The target is a YlxR domain-containing protein.

Target sequence: MAQKRKIPQRKCIVTNEMRPKKELIRIVRTKEGDVFVDETGKKNGRGAYLSKDREVIDKAEKTGALNRQFNAEIEPAIYEELRQIADGTKHAK

Starting nanobody sequence: QVQLVETGGGLVQPGGSLRLSCTASGFTSPYGSMNWVRQAPGKGLEWLSSILIHTGFITYADSVKGRFTISRDNAKNTLYLQMNSLQPDDTAVYFCARYRYTPGGGKTTYWGQGTQVTVSS

Predicted complex (target, then binder):
């Protein structure tokens, strides 16, 4: 029997459900205070996770879940980026 | 020393076009946003457009979508706003703004001094 690697799970800060990291979007606050969406999952800083679901992202914005998690103001453009990821339309560079 | 400098304002006829520039200096973080905001006479501030520096993601206010285009020249550290189909209601002082988060979790907003745009007077 081969030993399986455990799939990392994280809690969505809105739904409070544990999900595989692939199903979540990571947002990071660095030690310098910058806040951004971390598509790599590897950027240094405090992470928070949201389900890839437009309704979850809308609720996060309405309730201020990221603001409380990071003790920081969150720019509206970050929420629009999150919605694009959730809809599967990925932002253009 | 952090600085934002807007240029390119002026007087234009209705239907005309202008291109505003904002040159940023003294910023070291690759994160945050660059923004265009305007203030019409006797009115509050109106956000127009943003670009996220890290990803290049662009958003517009509905009032200018399709007429205004934000862009950025990374090599010159310059933000642009191309404004087409200008109307008298677009008359305002146009500001470049950069939001920068601080280690304590707050946000500092840096503003340029603004550039006047007047559409048909």
């Amino acid at each position: 029997m081969a030993q399986k690697r455990k799939i990392p799970q994280r809690k969505c800060i809105v739904t409070n459900e544990m999900r595989p990291k692939k199903e979540l979007i990571r947002i990071v606050r660095t030690k310098e205070g910058d806040v951004f969406v971390d598509e790599t999952g590897k950027k240094n800083g405090r992470g928070a996770y949201l389900s890839k679901d437009r309704e979850v992202i809308d609720k996060a914005e309405k309730t201020g879940a990221l603001n409380r998690q990071f003790n920081a103001e969150i720019e509206p453009a970050i929420y629009e980026e999150l919605r694009q990821i959730a809809d599967g339309t990925k932002h253009a560079k | 020393q952090v600085q934002l400098v807007e240029t390119g304002g002026g007087l234009v006829q209705p239907g005309g076009s202008l291109r505003l520039s904002c040159t940023a200096s003294g910023f070291t973080s690759p994160y945050g946003s660059m923004n265009w905001v305007r203030q019409a006479p006797g009115k509050g501030l109106e956000w127009l457009s943003s670009i996220l520096i890290h990803t290049g993601f662009i958003t517009y206010a509905d009032s200018v979508k399709g007429r205004f285009t934000i862009s950025r020249d990374n090599a010159k550290n310059t933000l642009y706003l191309q404004m087409n189909s200008l109307q008298p209601d677009d008359t305002a002082v146009y500001f470049c703004a950069r939001y920068r988060y601080t280690p304590g979790g707050g946000k500092t907003t840096y503003w340029g001094q603004g550039t006047q745009v007047t559409v048909s007077s």

All structures and binding changes described here were predicted by computer, not measured in the lab.

The first design made T55->W and Y99->K in the starting nanobody, the initial template. Binder T55 had hydrogen-bonded to target E81, and Y99 had rested against target E75. For binding, the pair was predicted to be detrimental. The variant could not be placed reliably, perhaps because tryptophan was too bulky for a small hydroxyl's site, though either substitution could have been responsible.

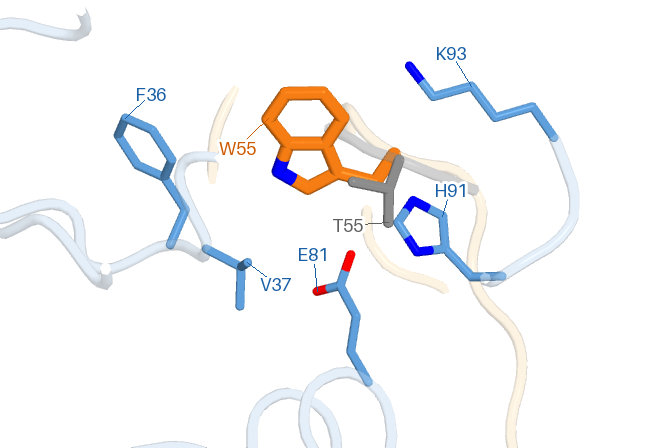
T55->W laid onto the template's pose near target F36 and E81, with the old side chain gray, the new one orange and target residues blue. The close-ups each come from a single predicted structure, whose polar contacts are dashed; the text goes by what most predictions agree on, which may be fewer bonds.

Next came H54->E and T55->S in CDR2, where histidine had leaned on target F36 and threonine had bonded to target E81. With both, the binder was predicted to grip better, and this design became the template. Both contacts survived, and binder E54 added a salt bridge to target K43. That charge pairing plausibly helped, although other contacts shifted too, including a new bridge from binder R100 to target D34.

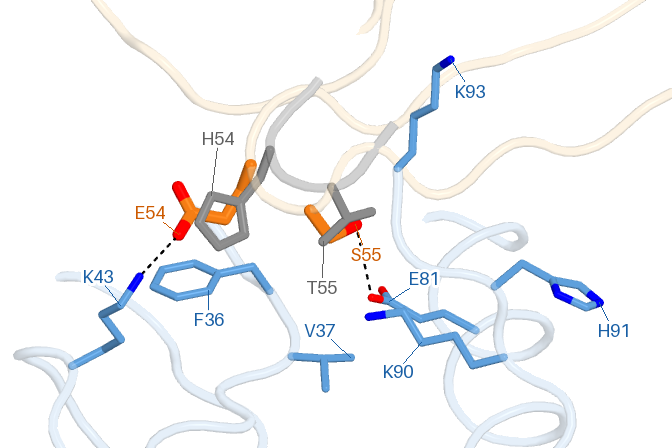
H54->E and T55->S beside target F36, K43 and E81.

L52->N replaced a CDR2 leucine that lay against target A77 and I78. Relative to the template, it sharply lowered predicted affinity. No dependable pose emerged; a polar amide probably suited this nonpolar helical patch poorly.

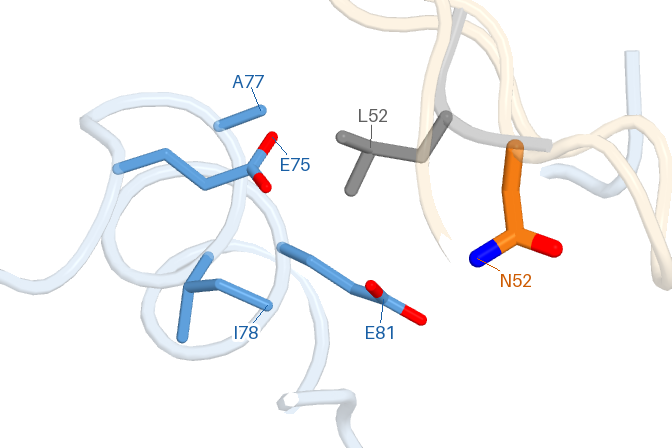
L52->N beside target A77 and I78.

L52->M changed the same leucine, while Y101->K removed a CDR3 ring lying on target E73 and E75. The computed result was a large loss of binding. The complex was too uncertain to interpret, and the two effects could not be separated.

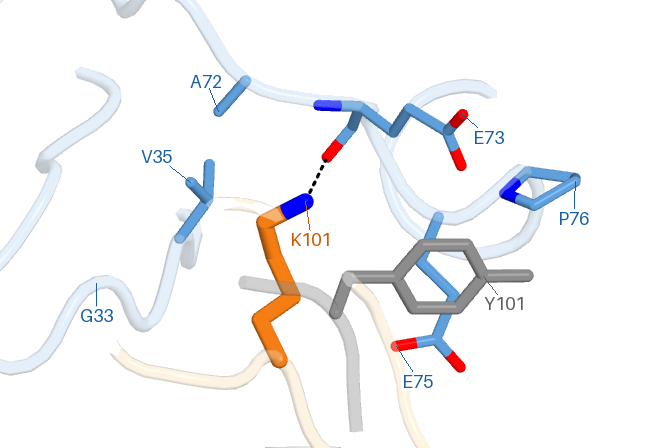
Y101->K beside target E73, E75 and P76.

L52->I offered target A77 and I78 an isomer of the leucine they had touched. As far as predicted binding went, it was detrimental. Isoleucine met target A77 and E81 but no longer I78, suggesting that shape mattered here as well as hydrophobicity.

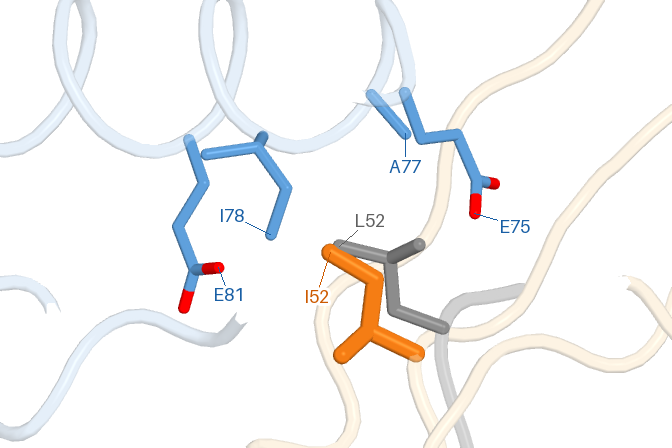
L52->I beside target A77, I78 and E81.

P103->A replaced a CDR3 proline that sat against target G33. With alanine, the binder was expected to hold the target far better, and the substitution entered the template. Binder A103 touched target R29 and G33 and formed a backbone-to-backbone hydrogen bond with the latter. Proline lacks an amide hydrogen and restricts the backbone, so removing it probably allowed this pairing.

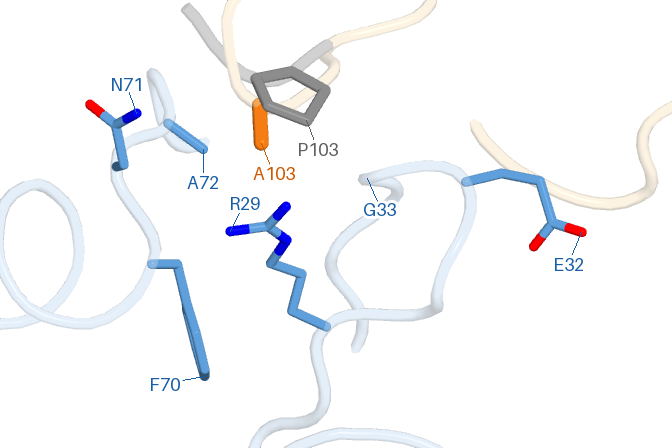
P103->A beside target R29, G33 and A72.

L52->K and T102->W altered the leucine contacting target A77, I78 and E81, and a threonine that only grazed target G33, D34 and A72. Against the template, predicted affinity fell steeply. No trustworthy pose was found. Burying a charge at binder position 52 may have been costly, as may the tryptophan's bulk.

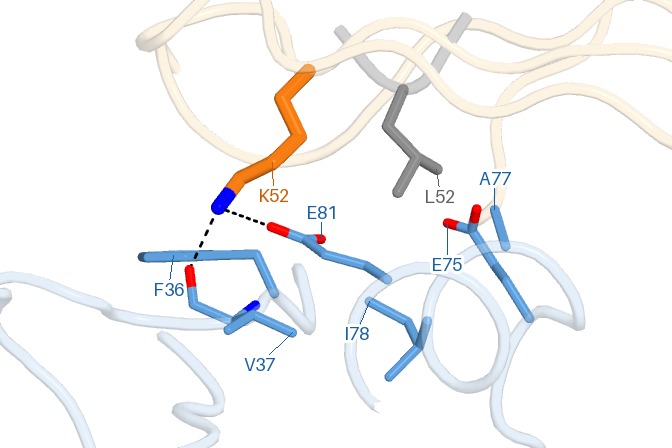
L52->K beside target A77, I78 and E81.

L52->F enlarged that same leucine, and S55->G removed the hydroxyl bonded to target E81. The outcome was a large loss in modelled binding. The binder's placement was unresolved, leaving crowding by the ring and a missing hydrogen bond as possible causes.

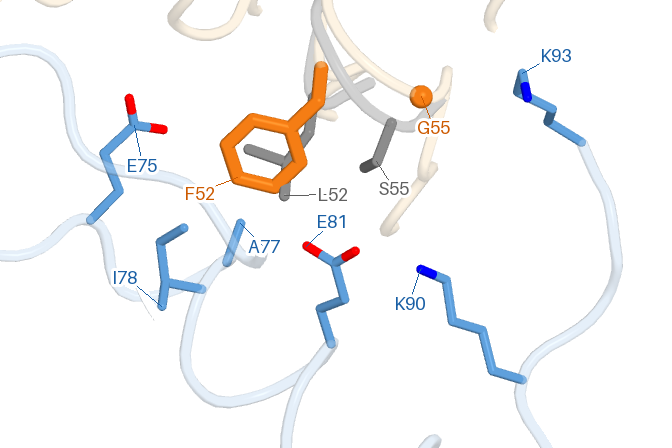
L52->F and S55->G beside target A77, I78 and E81.

E54->Y and I58->T changed the glutamate engaging target F36 and K43, and an isoleucine that brushed target K93. For predicted binding, the pair was neutral, and the template stayed. Binder Y54 lay against both of the glutamate's partners, while T58 made no lasting contact. Ring packing may have offset the lost salt bridge.

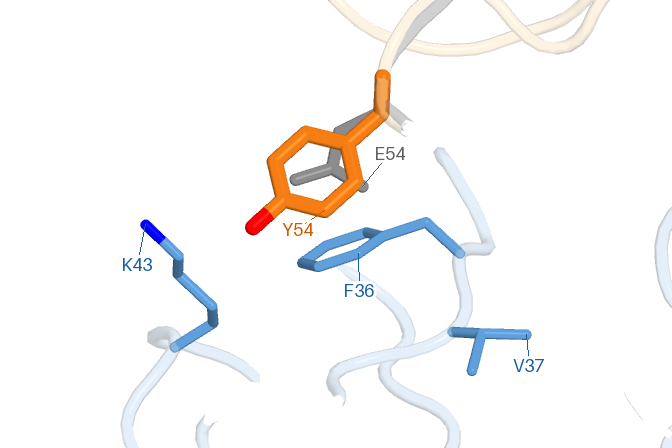
E54->Y beside target F36 and K43.

G56->Q and A103->L replaced a glycine skimming target K93 and the alanine touching target R29 and G33. With these, the binder's modelled grip was worse. Binder Q56 found no steady partner, and L103 kept the packing but lost the backbone hydrogen bond, perhaps because its bulk displaced the loop.

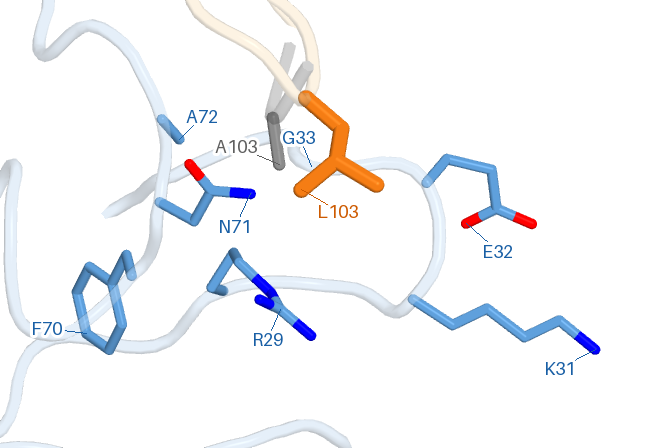
A103->L beside target R29, G33 and A72.

F57->Q removed a CDR2 ring spread across target E80, E81, Q84 and K90. Compared with the template, it greatly reduced predicted affinity. No reliable pose remained, possibly because glutamine could not replace the ring's broad contact surface.

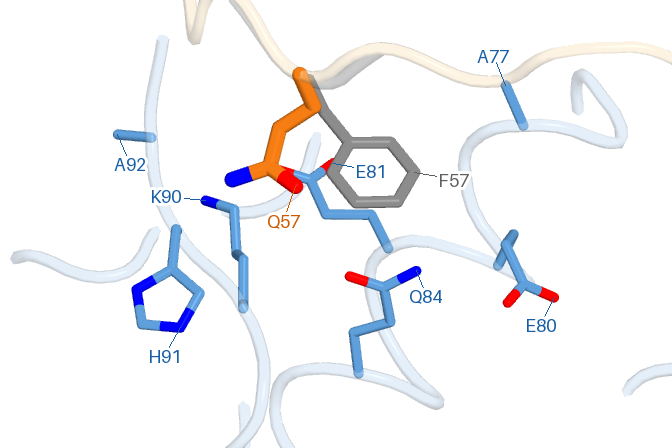
F57->Q laid onto the template's pose near target E80, E81, Q84 and K90.

F57->R replaced the same ring, alongside T108->V at a position with no stable target contact. The prediction was a large loss relative to the template. Yet binder R57 formed salt bridges with target E39 and E81, touched target I85 and H91, and hydrogen-bonded to the backbone of target T89. Elsewhere, binder E54 lost its packing on target F36 and binder A103 its backbone bond, which may have outweighed those gains.

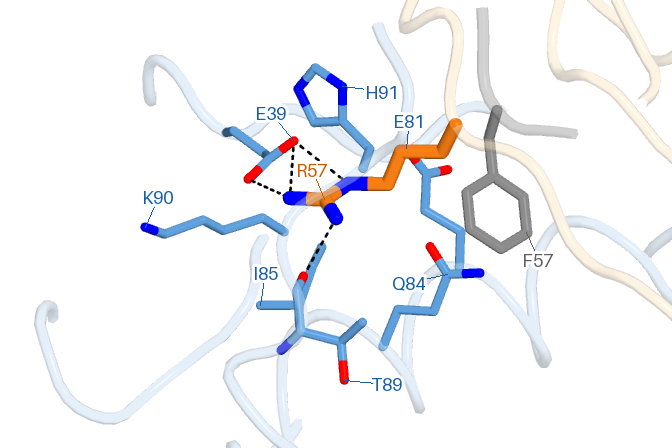
F57->R beside target E39, E81, I85 and H91.

F57->R was then paired with T102->R, changing that ring and the threonine at the fringe of target G33, D34 and A72. For binding, this combination was predicted to be beneficial, and it became the template. Binder R57 made the same contacts as in the previous design, and the backbone of binder I58 bonded to target Q84 in both, but here E54 and A103 kept their contacts. Binder R102 only skirted target E32, G33 and D34. Its charge may have suited that acidic stretch, but the contacts did not fully explain why the two designs differed so much.

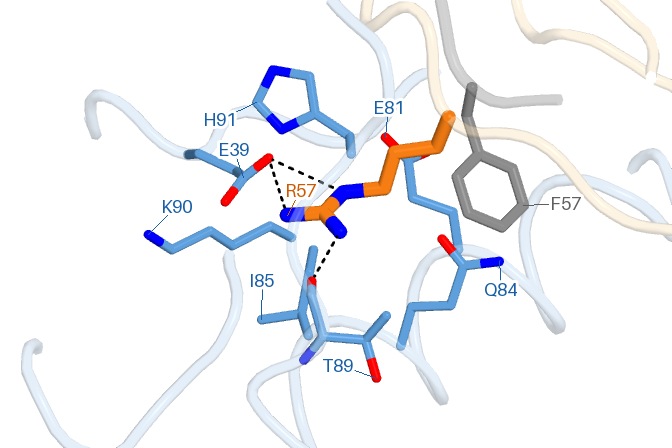
F57->R among target E39, E81, Q84 and T89.

G56->I and Y101->F altered a glycine lightly touching target H91 and A92, and the tyrosine on target E73, E75 and P76. With them, the binder was predicted to grip far worse. There was no credible pose to show whether losing glycine's flexibility or tyrosine's hydroxyl mattered more.

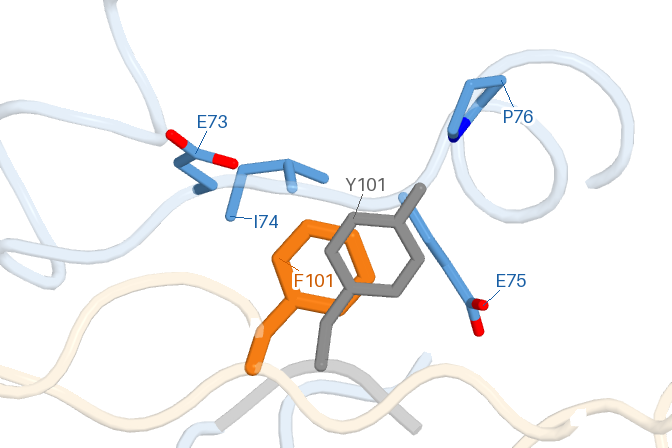
Y101->F beside target E73, E75 and P76.

R57->Y and I58->A replaced the arginine bridging target E39 and E81, and the isoleucine contacting target Q84 and A92. With the template as baseline, computed affinity dropped markedly. Binder Y57 lay on target E80, E81 and Q84, and A58 had no persistent contact. Losing the salt bridges and nearby backbone bonds probably contributed.

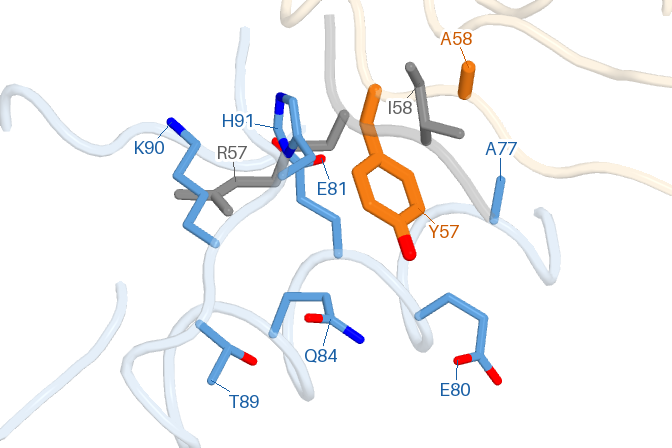
R57->Y and I58->A beside target E80, E81 and Q84.

E54->P and R57->F changed the binder's charged partners for target K43 and for target E39 and E81, respectively. The result was a large predicted loss of binding. Proline still touched target F36 and phenylalanine resumed its earlier packing, but the salt bridges at both positions vanished, as did binder I58's bond to target Q84. Packing alone apparently could not compensate.

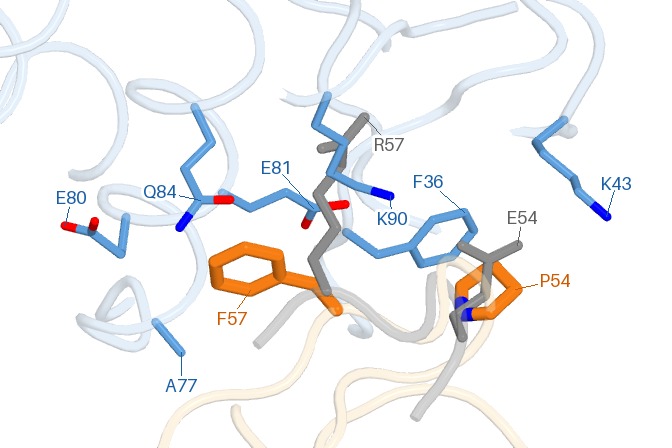
E54->P and R57->F beside target F36, K43, E81 and Q84.

S55->N and A103->N enlarged the small residues hydrogen-bonded to target E81 and G33, respectively. As far as modelled binding went, this was strongly detrimental. The complex could not be placed with confidence; one or both sites may have lacked room for an amide.

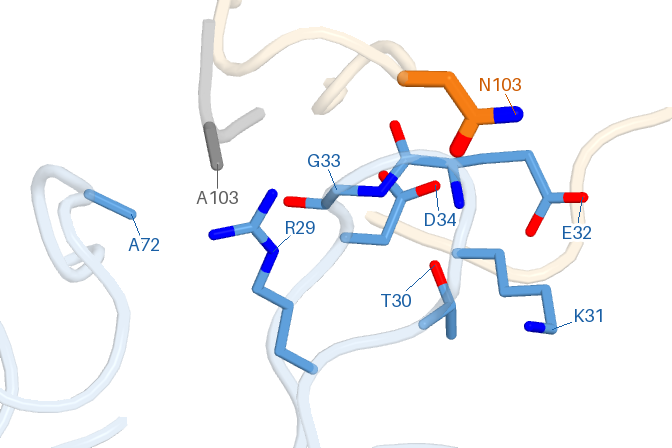
A103->N laid onto the template's pose near target R29, G33 and A72.

I58->Y and Y101->R changed the isoleucine at target Q84 and A92 and the ring on target E73, E75 and P76. With this pair, the expected grip was far weaker. Binder Y58 preserved the backbone bond, but R101 engaged only target E73, and binder L52, E54 and A103 each lost some packing. Despite the acidic surroundings, a positive charge seemed a poor replacement for the ring.

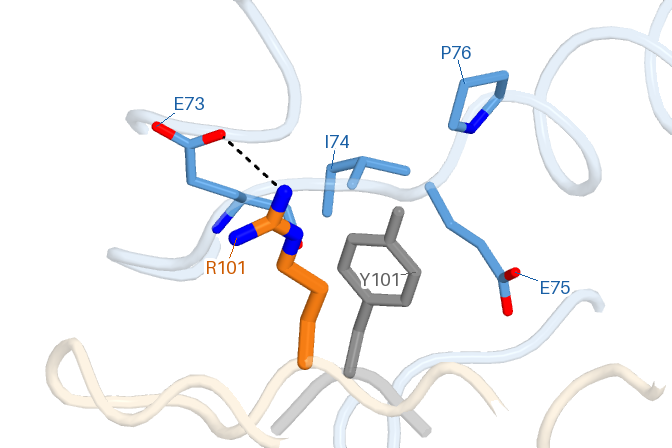
Y101->R beside target E73, E75 and P76.

S33->G and L52->K removed a CDR1 hydroxyl bonded to target E75 and the leucine on target A77, I78 and E81. Relative to the template, they lowered predicted affinity severely. No clear pose emerged, as with the earlier lysine at binder position 52, although the missing serine could also have mattered.

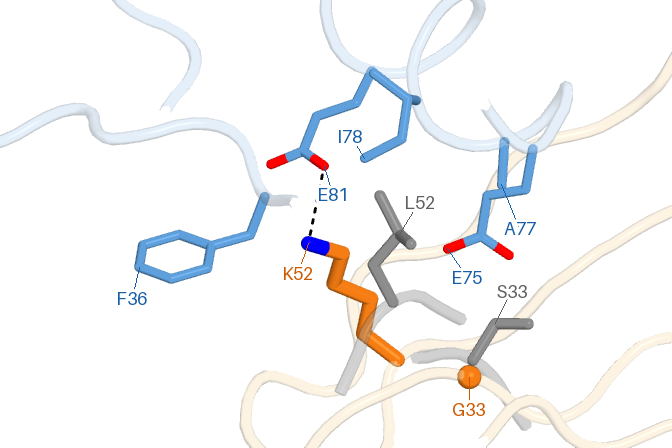
S33->G and L52->K beside target E75, A77 and I78.

The best design overall carried H54->E, T55->S, F57->R, T102->R and P103->A. It was predicted to bind far better than the start, with a confidently modelled interface.

Final nanobody sequence: QVQLVETGGGLVQPGGSLRLSCTASGFTSPYGSMNWVRQAPGKGLEWLSSILIESGRITYADSVKGRFTISRDNAKNTLYLQMNSLQPDDTAVYFCARYRYRAGGGKTTYWGQGTQVTVSS

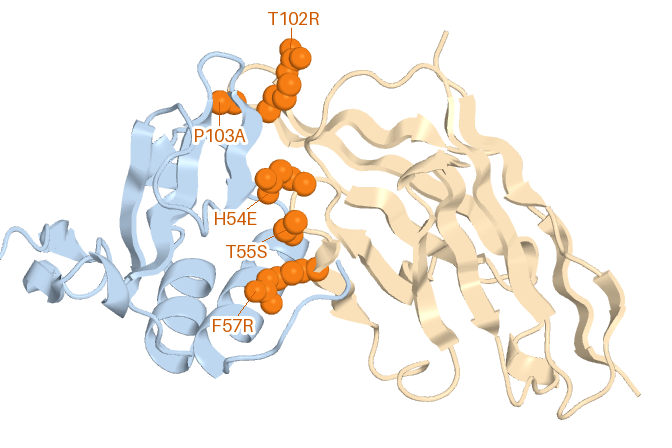
The final complex, with the target pale blue, the binder pale orange and side chains that differ from the start as orange spheres.

The predictions favored a binder anchored by CDR2 and CDR3. In CDR2, they preferred leucine at 52 against target A77 and I78, where even isoleucine fell short. Around it, they favored glutamate at 54 facing target F36 and K43, with tyrosine apparently tolerated, and a small hydroxyl at 55 for target E81. Binder position 57 suited a large side chain, either phenylalanine or an arginine reaching target E39 and E81, though arginine came out ahead only alongside binder R102.

In CDR3, the predictions favored tyrosine at 101 across target E73, E75 and P76, and alanine at 103, small and free to pair its backbone with target G33. The clearest things to avoid were replacing binder L52, glutamine at 57 and proline at 103. Enlarging binder S55, G56 or A103, or replacing S33 or Y101, also looked unfavorable, although that evidence came only from paired substitutions.